Changing a minibinder against a nucleoside 2-deoxyribosyltransferase

The target is nucleoside 2-deoxyribosyltransferase from Phycisphaerales.

Target sequence: MTTRTLSSIPPGTTPRAAVAGAPLPRTKRRVYLAGKMHGSGNWRLPLVPRLGVEPFGQPIDCGRFIFTGPHFVPFCGQSHEWVGWHAGVEQHDSSPWPAPEFSRPRWVVPGLCMEWIRESDLFFAWINATDCHATLLELGWAHALGKPVYLAFSTRDLARQMWFARHCPRTTAHVHASPAEALDRALAWEVPFE

Starting binder sequence: ETKAERDAKKLKELKHINREILRYAKIFAAEAEASGKEDEAKALRKAIKMVEAVINAKTYKEAKQLHKEFMEYDKKKLPFLH

Predicted starting complex, target first:
């Protein structure tokens, strides 16, 4: 039997089955969806429909993958109870929506994002603007943590401007029409070995 | 789901948030002390006490108010972290 050998156990992972009750099963790929949050049309919401609905910080099973973060979303007026706001990003003085009661100060945000990146199997970034300062920092952390990186650029010009990021180890980079198209391709990407 | 059950979930979430804050507040307080920035360290030590009060709250109503007070304190007294 295959159970008398350990050939079914993936090497180099700390697997916990995404399917409850399985002792050593395969897990869905855990993906961090990096990219500019403000001015980007909440592009994560269609890809992670339960974002802002599930308790903050918990990984979200999206069917094809497990979303590990970032769990922040601008207040949208639809689901107030579990919307993940961070006080430093949402300047509610210029927003028509009140700050949510589950706010965090800005200075805890980088540490949370670093933890969520550490928990991921894939760092995915949607790059649609040049002022994605936090995303570029997160990219550096992902590289230092040895994560495979999928960079999705909305234009060839952005890809040219960010040549340094494209040429980092374990990185693949492509131009895509949308973050959904990009994620489809990222999930099909064979995980590179060390 | 009853109101009591909802409030218990919200209390749990507020405590979780403030445990996150506490962890980083302690790190930054230690860094401020190590760097000789005593005014910043003092402000962070007070923040730690306020966050601990949220963690120790017995009701959602109490935790919500204390967390709001902490967030106001953060804006006014921890500008060096913003």
């Amino acid at each position: 039997m295959t159970t008398r050998t350990l050939s079914s156990i993936p090497p180099g992972t700390t697997p916990r089955a995404a399917v409850a009750g399985a002792p050593l099963p395969r897990t869905k790929r855990r993906v961090y969806l990096a990219g500019k949050m403000h001015g980007s049309g909440n592009w994560r919401l269609p890809l992670v429909p339960r974002l802002g609905v599930e308790p903050f910080g918990q990984p979200i099973d999206c069917g094809r993958f497990i979303f590990t973060g970032p769990h922040f979303v601008p207040f949208c007026g639809q689901s107030h109870e579990w919307v993940g706001w961070h006080a430093g990003v949402e300047q509610h003085d210029s927003s028509p929506w009140p700050a949510p009661e589950f706010s965090r100060p800005r200075w805890v945000v980088p540490g949370l994002c670093m933890e969520w990146i550490r928990e991921s199997d894939l760092f995915f970034a949607w790059i649609n603007a040049t002022d994605c300062h936090a995303t570029l920092l997160e990219l550096g952390w992902a590289h230092a943590l040895g994560k495979p990186v999928y960079l999705a650029f909305s234009t060839r010009d952005l890809a040219r401007q960010m040549w340094f990021a494209r040429h980092c180890p374990r990185t693949t980079a492509h131009v895509h029409a949308s973050p959904a198209e990009a994620l489809d391709r990222a999930l099909a990407w064979e995980v590179p070995f060390e | 789901e009853t109101k009591a059950e909802r409030d218990a979930k919200k209390l749990k979430e507020l405590k979780h948030i403030n445990r996150e804050i506490l962890r980083y507040a302690k790190i930054f307080a230690a860094e401020a002390e190590a760097s000789g920035k005593e005014d910043e360290a003092k402000a962070l030590r007070k923040a730690i006490k306020m966050v601990e009060a949220v963690i120790n709250a017995k009701t959602y109503k109490e935790a919500k108010q204390l967390h709001k007070e902490f967030m106001e304190y953060d804006k006014k007294k921890l500008p060096f972290l913003h």

Every structure and every verdict on binding here comes from computed predictions, not from measurement.

1. How would you sum up the predicted effect of changing the binder's glutamate 13 to lysine, isoleucine 17 to leucine and isoleucine 21 to tryptophan? Result: A steep decline. In the starting design, our first template, Glu13 forms a salt bridge with target Arg104, Ile17 lies against target Phe102 and Arg104, and Ile21 against target Pro105 and Trp107. The variant cannot be placed reliably on the target. Reversed charge or added bulk could be responsible, but we cannot tell which.

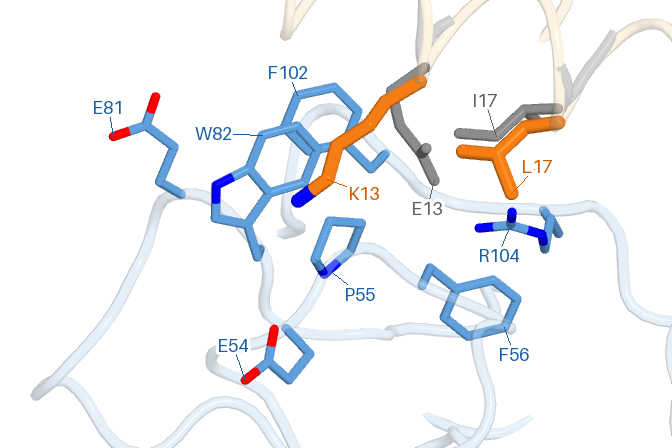
Isoleucine 17 to leucine and glutamate 13 to lysine, overlaid on the earlier pose, with old side chains gray, new ones orange and target residues, including Trp82, Phe102 and Arg104, blue. Here and below, any dashes link polar atoms that lie close in one sampled model; the text follows the consensus of the predictions, so the two can differ.

2. How do lysine 10 to tyrosine, arginine 23 to lysine and histidine 67 to phenylalanine alter recognition of the target? Result: Predicted recognition improves, and this becomes the template. Tyr10 keeps the old contact with target Phe102 but leaves Glu81, and Lys23 preserves the salt bridge to target Glu115. Phe67 trades a hydrogen bond to the backbone of target Ser103 for packing against Trp82 and Glu101. The whole binder also shifts: its Glu13 leaves target Arg104, and its Lys9 pairs with target Glu54. Aromatic packing may help, but no single change can take the credit.

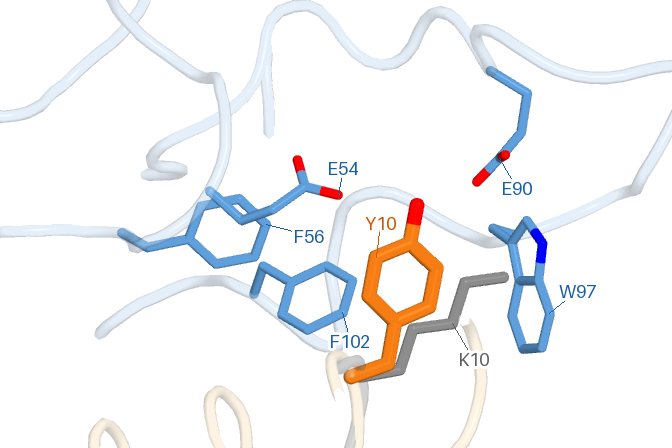
Lysine 10 to tyrosine near target Trp97 and Phe102, with the old binder overlaid on the new pose.

3. Can we make glutamate 13 to alanine and leucine 14 to isoleucine without losing binding? Result: Yes, binding is expected to improve, and both changes enter the template. In the shifted pose, Glu13 lies against target Glu54, Pro55 and Phe56, with a hydrogen bond to the Phe56 backbone. Ala13 instead nestles against target Phe56 and Phe102. Ile14 rests on target Glu101, which leucine only grazes. A methyl group plausibly suits these two rings better than a carboxylate held near another acid.

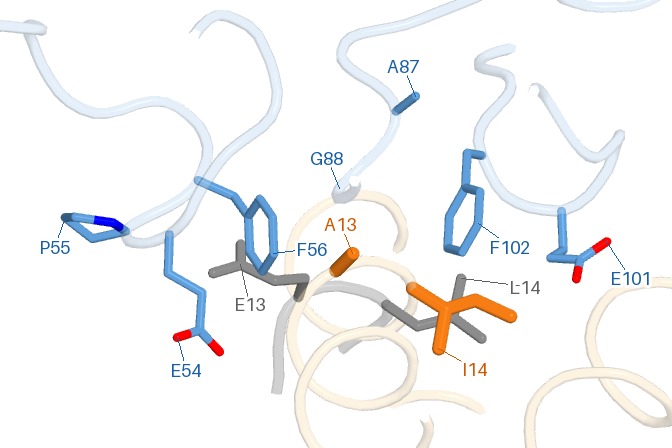
Glutamate 13 to alanine and leucine 14 to isoleucine, with target Glu54, Phe56, Glu101 and Phe102.

4. Are histidine 16 to tyrosine and tyrosine 24 to glutamate neutral for binding? Result: No, they are predicted to be detrimental, and the template stays. Tyr16 keeps the contact with target Phe56 and adds Gly57. Tyr24, however, covers target Trp107, Val108, Gly111 and Leu112, and hydrogen-bonds to Glu115 and the Gly111 backbone. Glu24 retains only Val108. Losing a ring that supplies both packing and hydrogen bonds is the likelier cause.

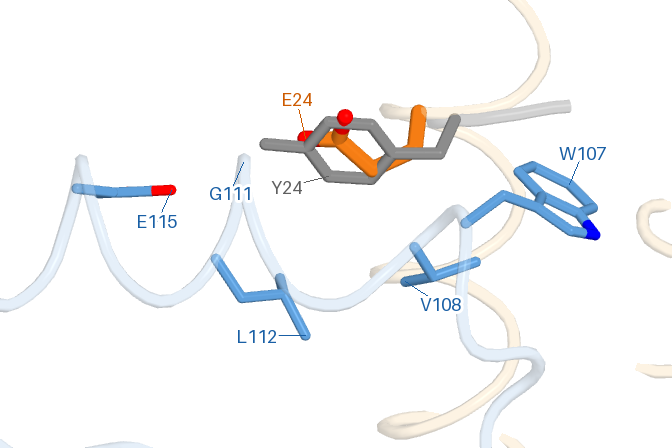
Tyrosine 24 to glutamate beside target Trp107, Val108, Gly111, Leu112 and Glu115.

5. What do lysine 12 to alanine, alanine 13 to asparagine and isoleucine 17 to tryptophan do to binding strength? Result: Predicted strength falls sharply, so we keep the template. Ala12 gives up the salt bridge to target Glu54. Asn13 still meets target Phe56 and Phe102, adding a hydrogen bond to the Phe56 backbone. Trp17 reaches beyond target Phe102 to Phe56, Gly57, Arg104 and Trp116. Touching more need not mean fitting better: crowding or the missing charge pair may outweigh these gains.

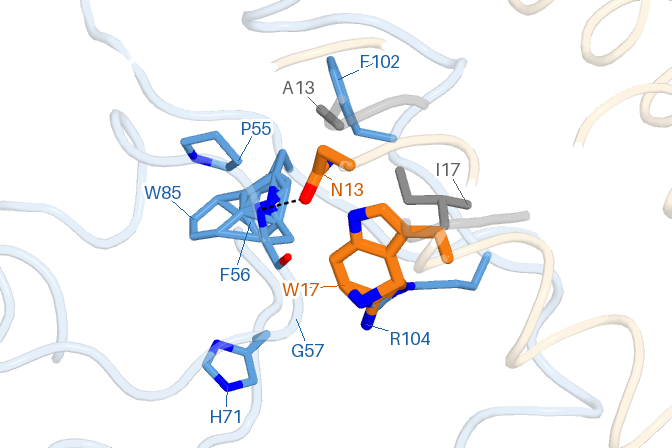
Isoleucine 17 to tryptophan and alanine 13 to asparagine, with target Phe56, Gly57, Phe102 and Arg104.

6. In brief, what follows for binding from methionine 71 to isoleucine and aspartate 74 to glutamate? Result: Little predicted difference, and the template stands. Both positions lose contact with target Trp82, but Ile71 still rests on target Pro100 and Glu74 still hydrogen-bonds to target Trp107. These particular contacts with Trp82 seem dispensable.

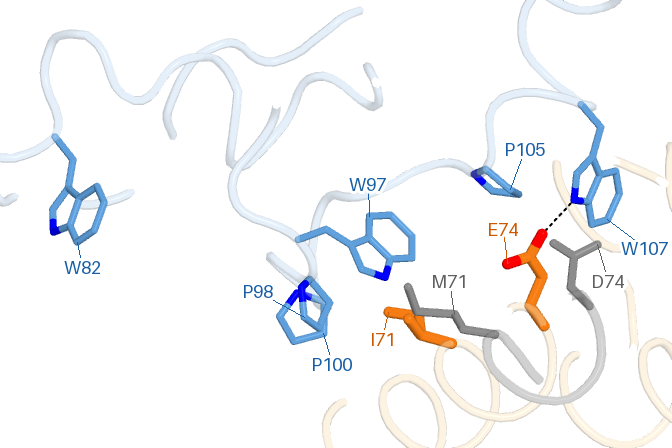
Aspartate 74 to glutamate and methionine 71 to isoleucine, with target Trp82, Pro100 and Trp107.

7. How does recognition respond to tyrosine 10 to histidine and glutamate 20 to serine? Result: It worsens greatly in the prediction, and neither change is kept. His10 meets target Val89 and Phe102 just as tyrosine does. Ser20 still touches target Leu112, but is short and uncharged, and the salt bridge to target Arg104 disappears. Binder Ala13 also loses target Phe56. The broken salt bridge is the leading suspect.

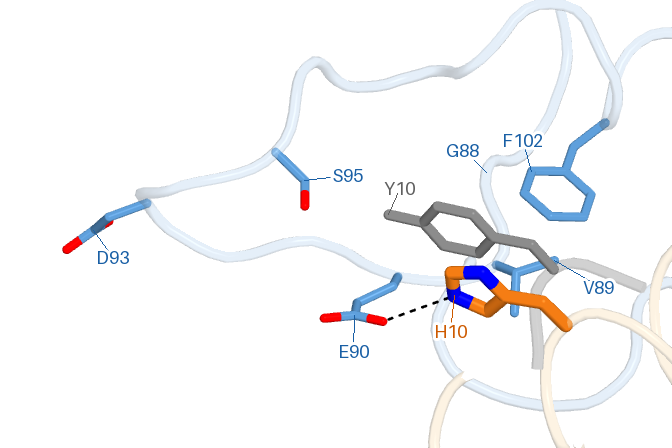
Tyrosine 10 to histidine near target Val89, Asp93 and Phe102.

8. Could we order tyrosine 10 to lysine with isoleucine 14 to lysine and keep binding? Result: Yes, predicted binding holds about steady, though the template stays. Lys10 exchanges target Val89 for Trp97 and keeps Phe102. Lys14 retains target Glu101, hydrogen-bonds to its backbone and adds Phe102. Elsewhere, some packing on target Trp82 and Trp107 is lost. Lysine's long hydrocarbon stem can probably stand in for nonpolar side chains here.

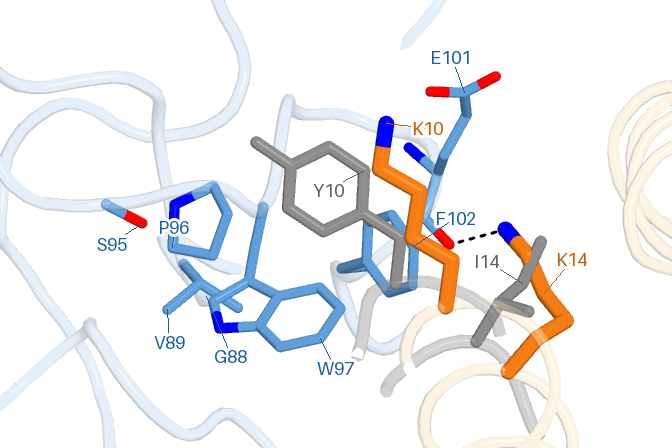
Tyrosine 10 to lysine and isoleucine 14 to lysine, with target Trp97, Glu101 and Phe102.

9. Is the pairing of alanine 13 to proline and lysine 64 to phenylalanine neutral? Result: No, it is computed to be harmful, and we retain the template. Pro13 keeps target Phe56 and Phe102, while Phe64 keeps target Glu101 and adds Pro100. The contacts do not explain the drop. Proline may strain the binder's first helix, since it lacks a backbone NH, or the positive charge near Glu101 may be missed.

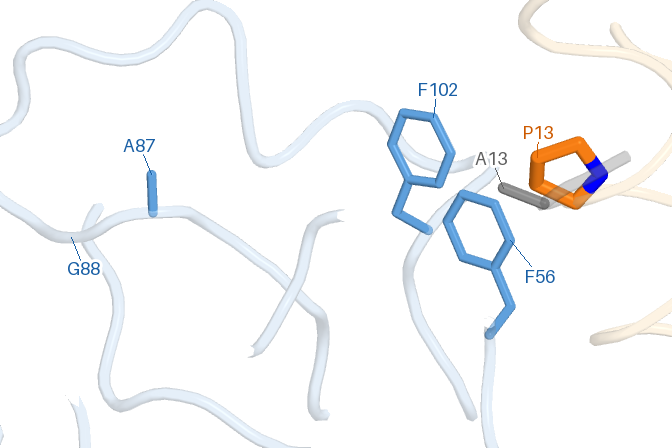
Alanine 13 to proline beside target Phe56 and Phe102.

10. What impact do alanine 13 to aspartate, glutamate 20 to phenylalanine and phenylalanine 70 to leucine have on binding strength? Result: A large predicted decrease, leaving the template in place. The binder shifts, and Asp13 leaves target Phe56 and Phe102 for Trp85. Phe20 touches target Leu112 but cannot form the salt bridge with Arg104. Leu70 loses target Trp82 and finds no stable partner. Any of these could matter, though the loss of Glu20 echoes step 7.

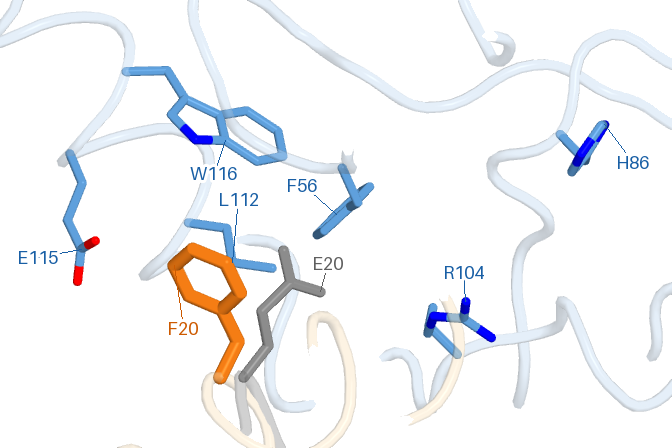
Glutamate 20 to phenylalanine near target Arg104, Leu112 and Glu115.

11. How would you describe the consequence of alanine 25 to lysine and histidine 82 to leucine? Result: A severe decline in predicted binding, so the template stays. Ala25 sits against target Trp107, and the binder's terminal His82 against target Glu81. The variant has no trustworthy placement, so we cannot read its contacts. One possibility is that lysine finds no room where a methyl group meets the tryptophan ring.

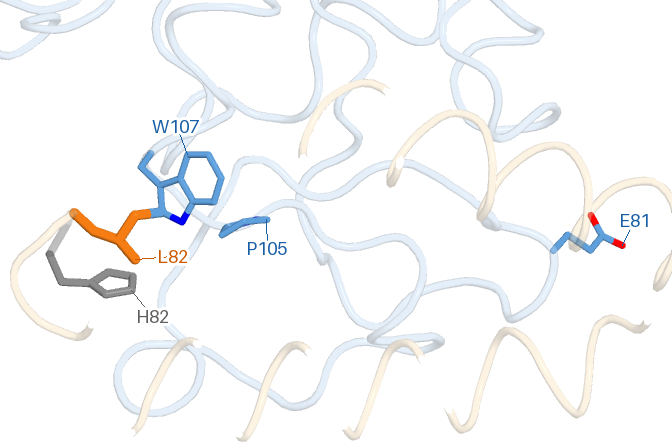
Histidine 82 to leucine, with target Glu81, Pro105 and Trp107.

12. How do histidine 16 to alanine and phenylalanine 67 to lysine affect recognition? Result: Modelled recognition is essentially unchanged, as is the template. Ala16 still reaches target Phe56. Lys67 gives up target Trp82, but stays against Glu101 and hydrogen-bonds to the backbone of Glu101 and Ser103. Those bonds may make up for the missing ring.

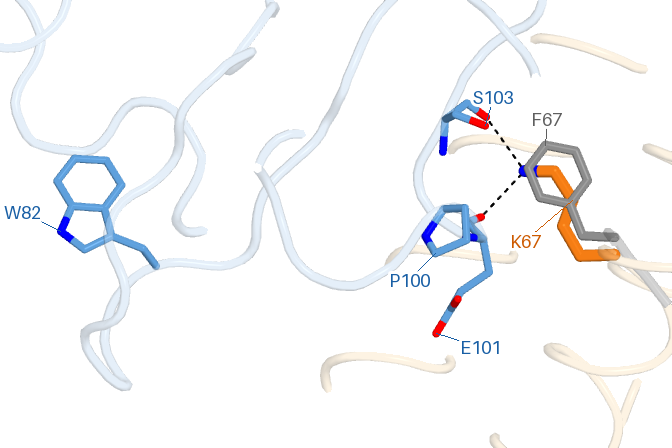
Phenylalanine 67 to lysine among target Trp82, Glu101 and Ser103.

13. Can we risk phenylalanine 67 to isoleucine and histidine 82 to lysine? Result: Yes, binding is expected to stay about level, and the template remains. Ile67 keeps target Glu101 and loses Trp82, while Lys82 lets go of target Glu81. No hydrogen bonds compensate this time, so position 67 may simply be tolerant. The histidine also looks dispensable, which points more toward Lys25 in step 11.

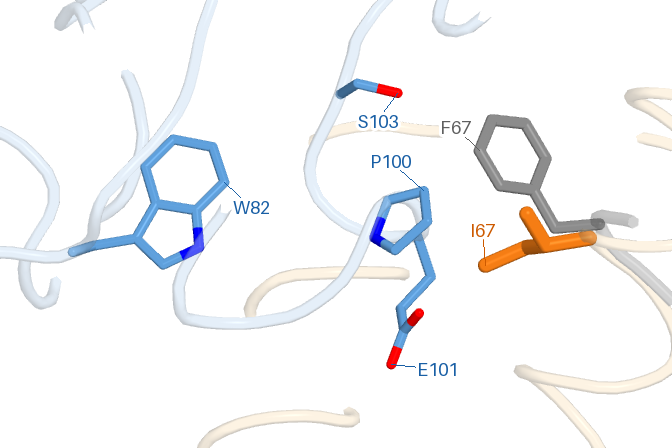
Phenylalanine 67 to isoleucine, with target Trp82, Pro100 and Glu101.

14. Are isoleucine 17 to lysine, tyrosine 24 to leucine and lysine 64 to arginine neutral together? Result: No, they are predicted to be highly detrimental, and none is kept. Lys17 retains target Phe102, adds Glu101 and Arg104, and hydrogen-bonds to the backbone of that target loop. Arg64 only brushes target Glu101, where lysine packs. Leu24, like Glu24 before it, keeps only target Val108 and loses both hydrogen bonds. The missing tyrosine probably costs dearly, and a positive charge beside Arg104 may add to it.

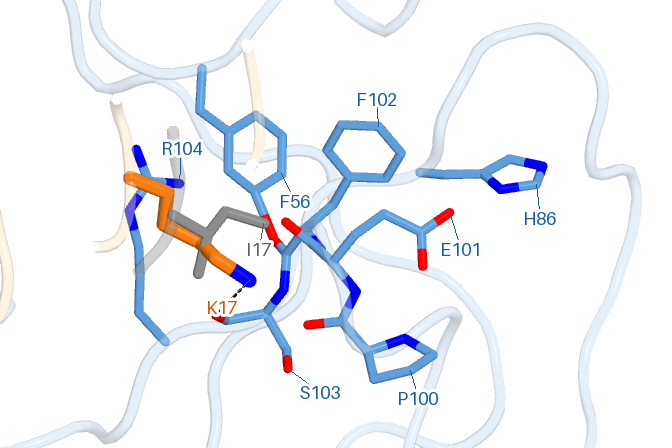
Isoleucine 17 to lysine near target Pro100, Glu101, Phe102, Ser103 and Arg104.

15. What impact do lysine 9 to arginine and lysine 12 to arginine have on binding strength? Result: Predicted strength increases, and both changes enter the template. Arg12 preserves the salt bridge with target Glu54. Arg9 only skims target Glu54, Phe56 and Gly88, whereas lysine packs against the first two. Arginine's broad charged group may suit the nearby acid, but the contacts do not show why the variant gains.

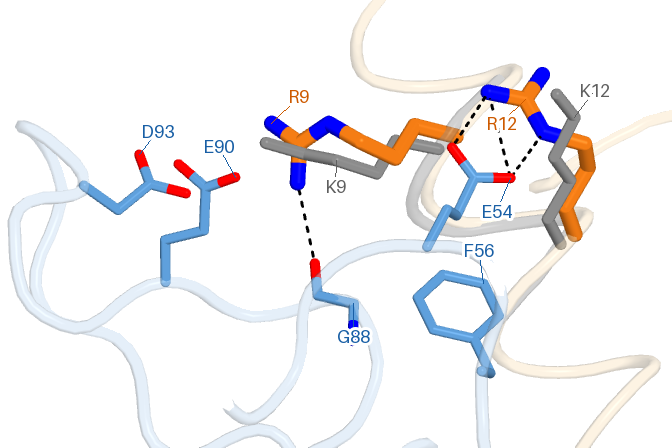
Lysine 9 to arginine and lysine 12 to arginine, with target Glu54, Phe56 and Gly88.

The best design overall carries the changes from steps 2, 3 and 15. Its modelled interface is confident, and it is predicted to bind far better than the start.

Final binder sequence: ETKAERDARYLRAIKHINREILKYAKIFAAEAEASGKEDEAKALRKAIKMVEAVINAKTYKEAKQLFKEFMEYDKKKLPFLH

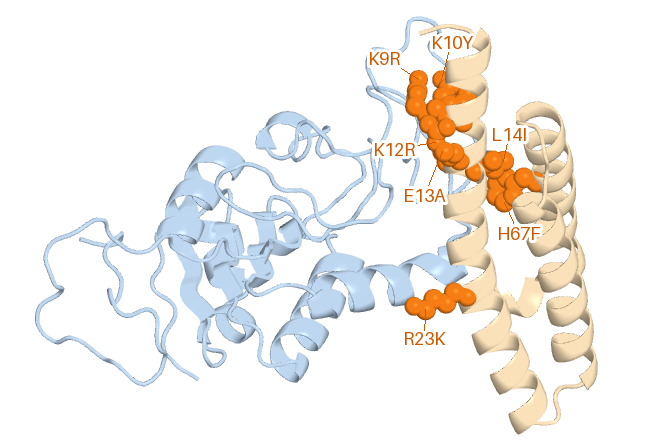
The final complex, with the target pale blue, the binder pale orange and side chains that differ from the start as orange spheres.

What, then, does this target want? Since every step combines changes, each preference is an inference. The predictions favor a first helix with small, nonpolar Ala13 against target Phe56 and Phe102, Ile17 on Phe102, and Ile21 and Ala25 on Trp107. They favor Tyr24, which both packs against the target helix and hydrogen-bonds to Gly111 and Glu115. They also favor complementary charges: binder Arg12 with target Glu54, Glu20 with Arg104, and Lys23 with Glu115.

The binder's third helix adds packing on target Trp82, Pro100 and Glu101, and a hydrogen bond to Trp107. It appears more forgiving at positions 67, 71 and 74, as does the first helix at 10, 14 and 16. The predictions argue against replacing Glu20 or Tyr24, against proline or charge at 13, and against bulk or positive charge at 17 and 25, even where a substitute touches more of the target.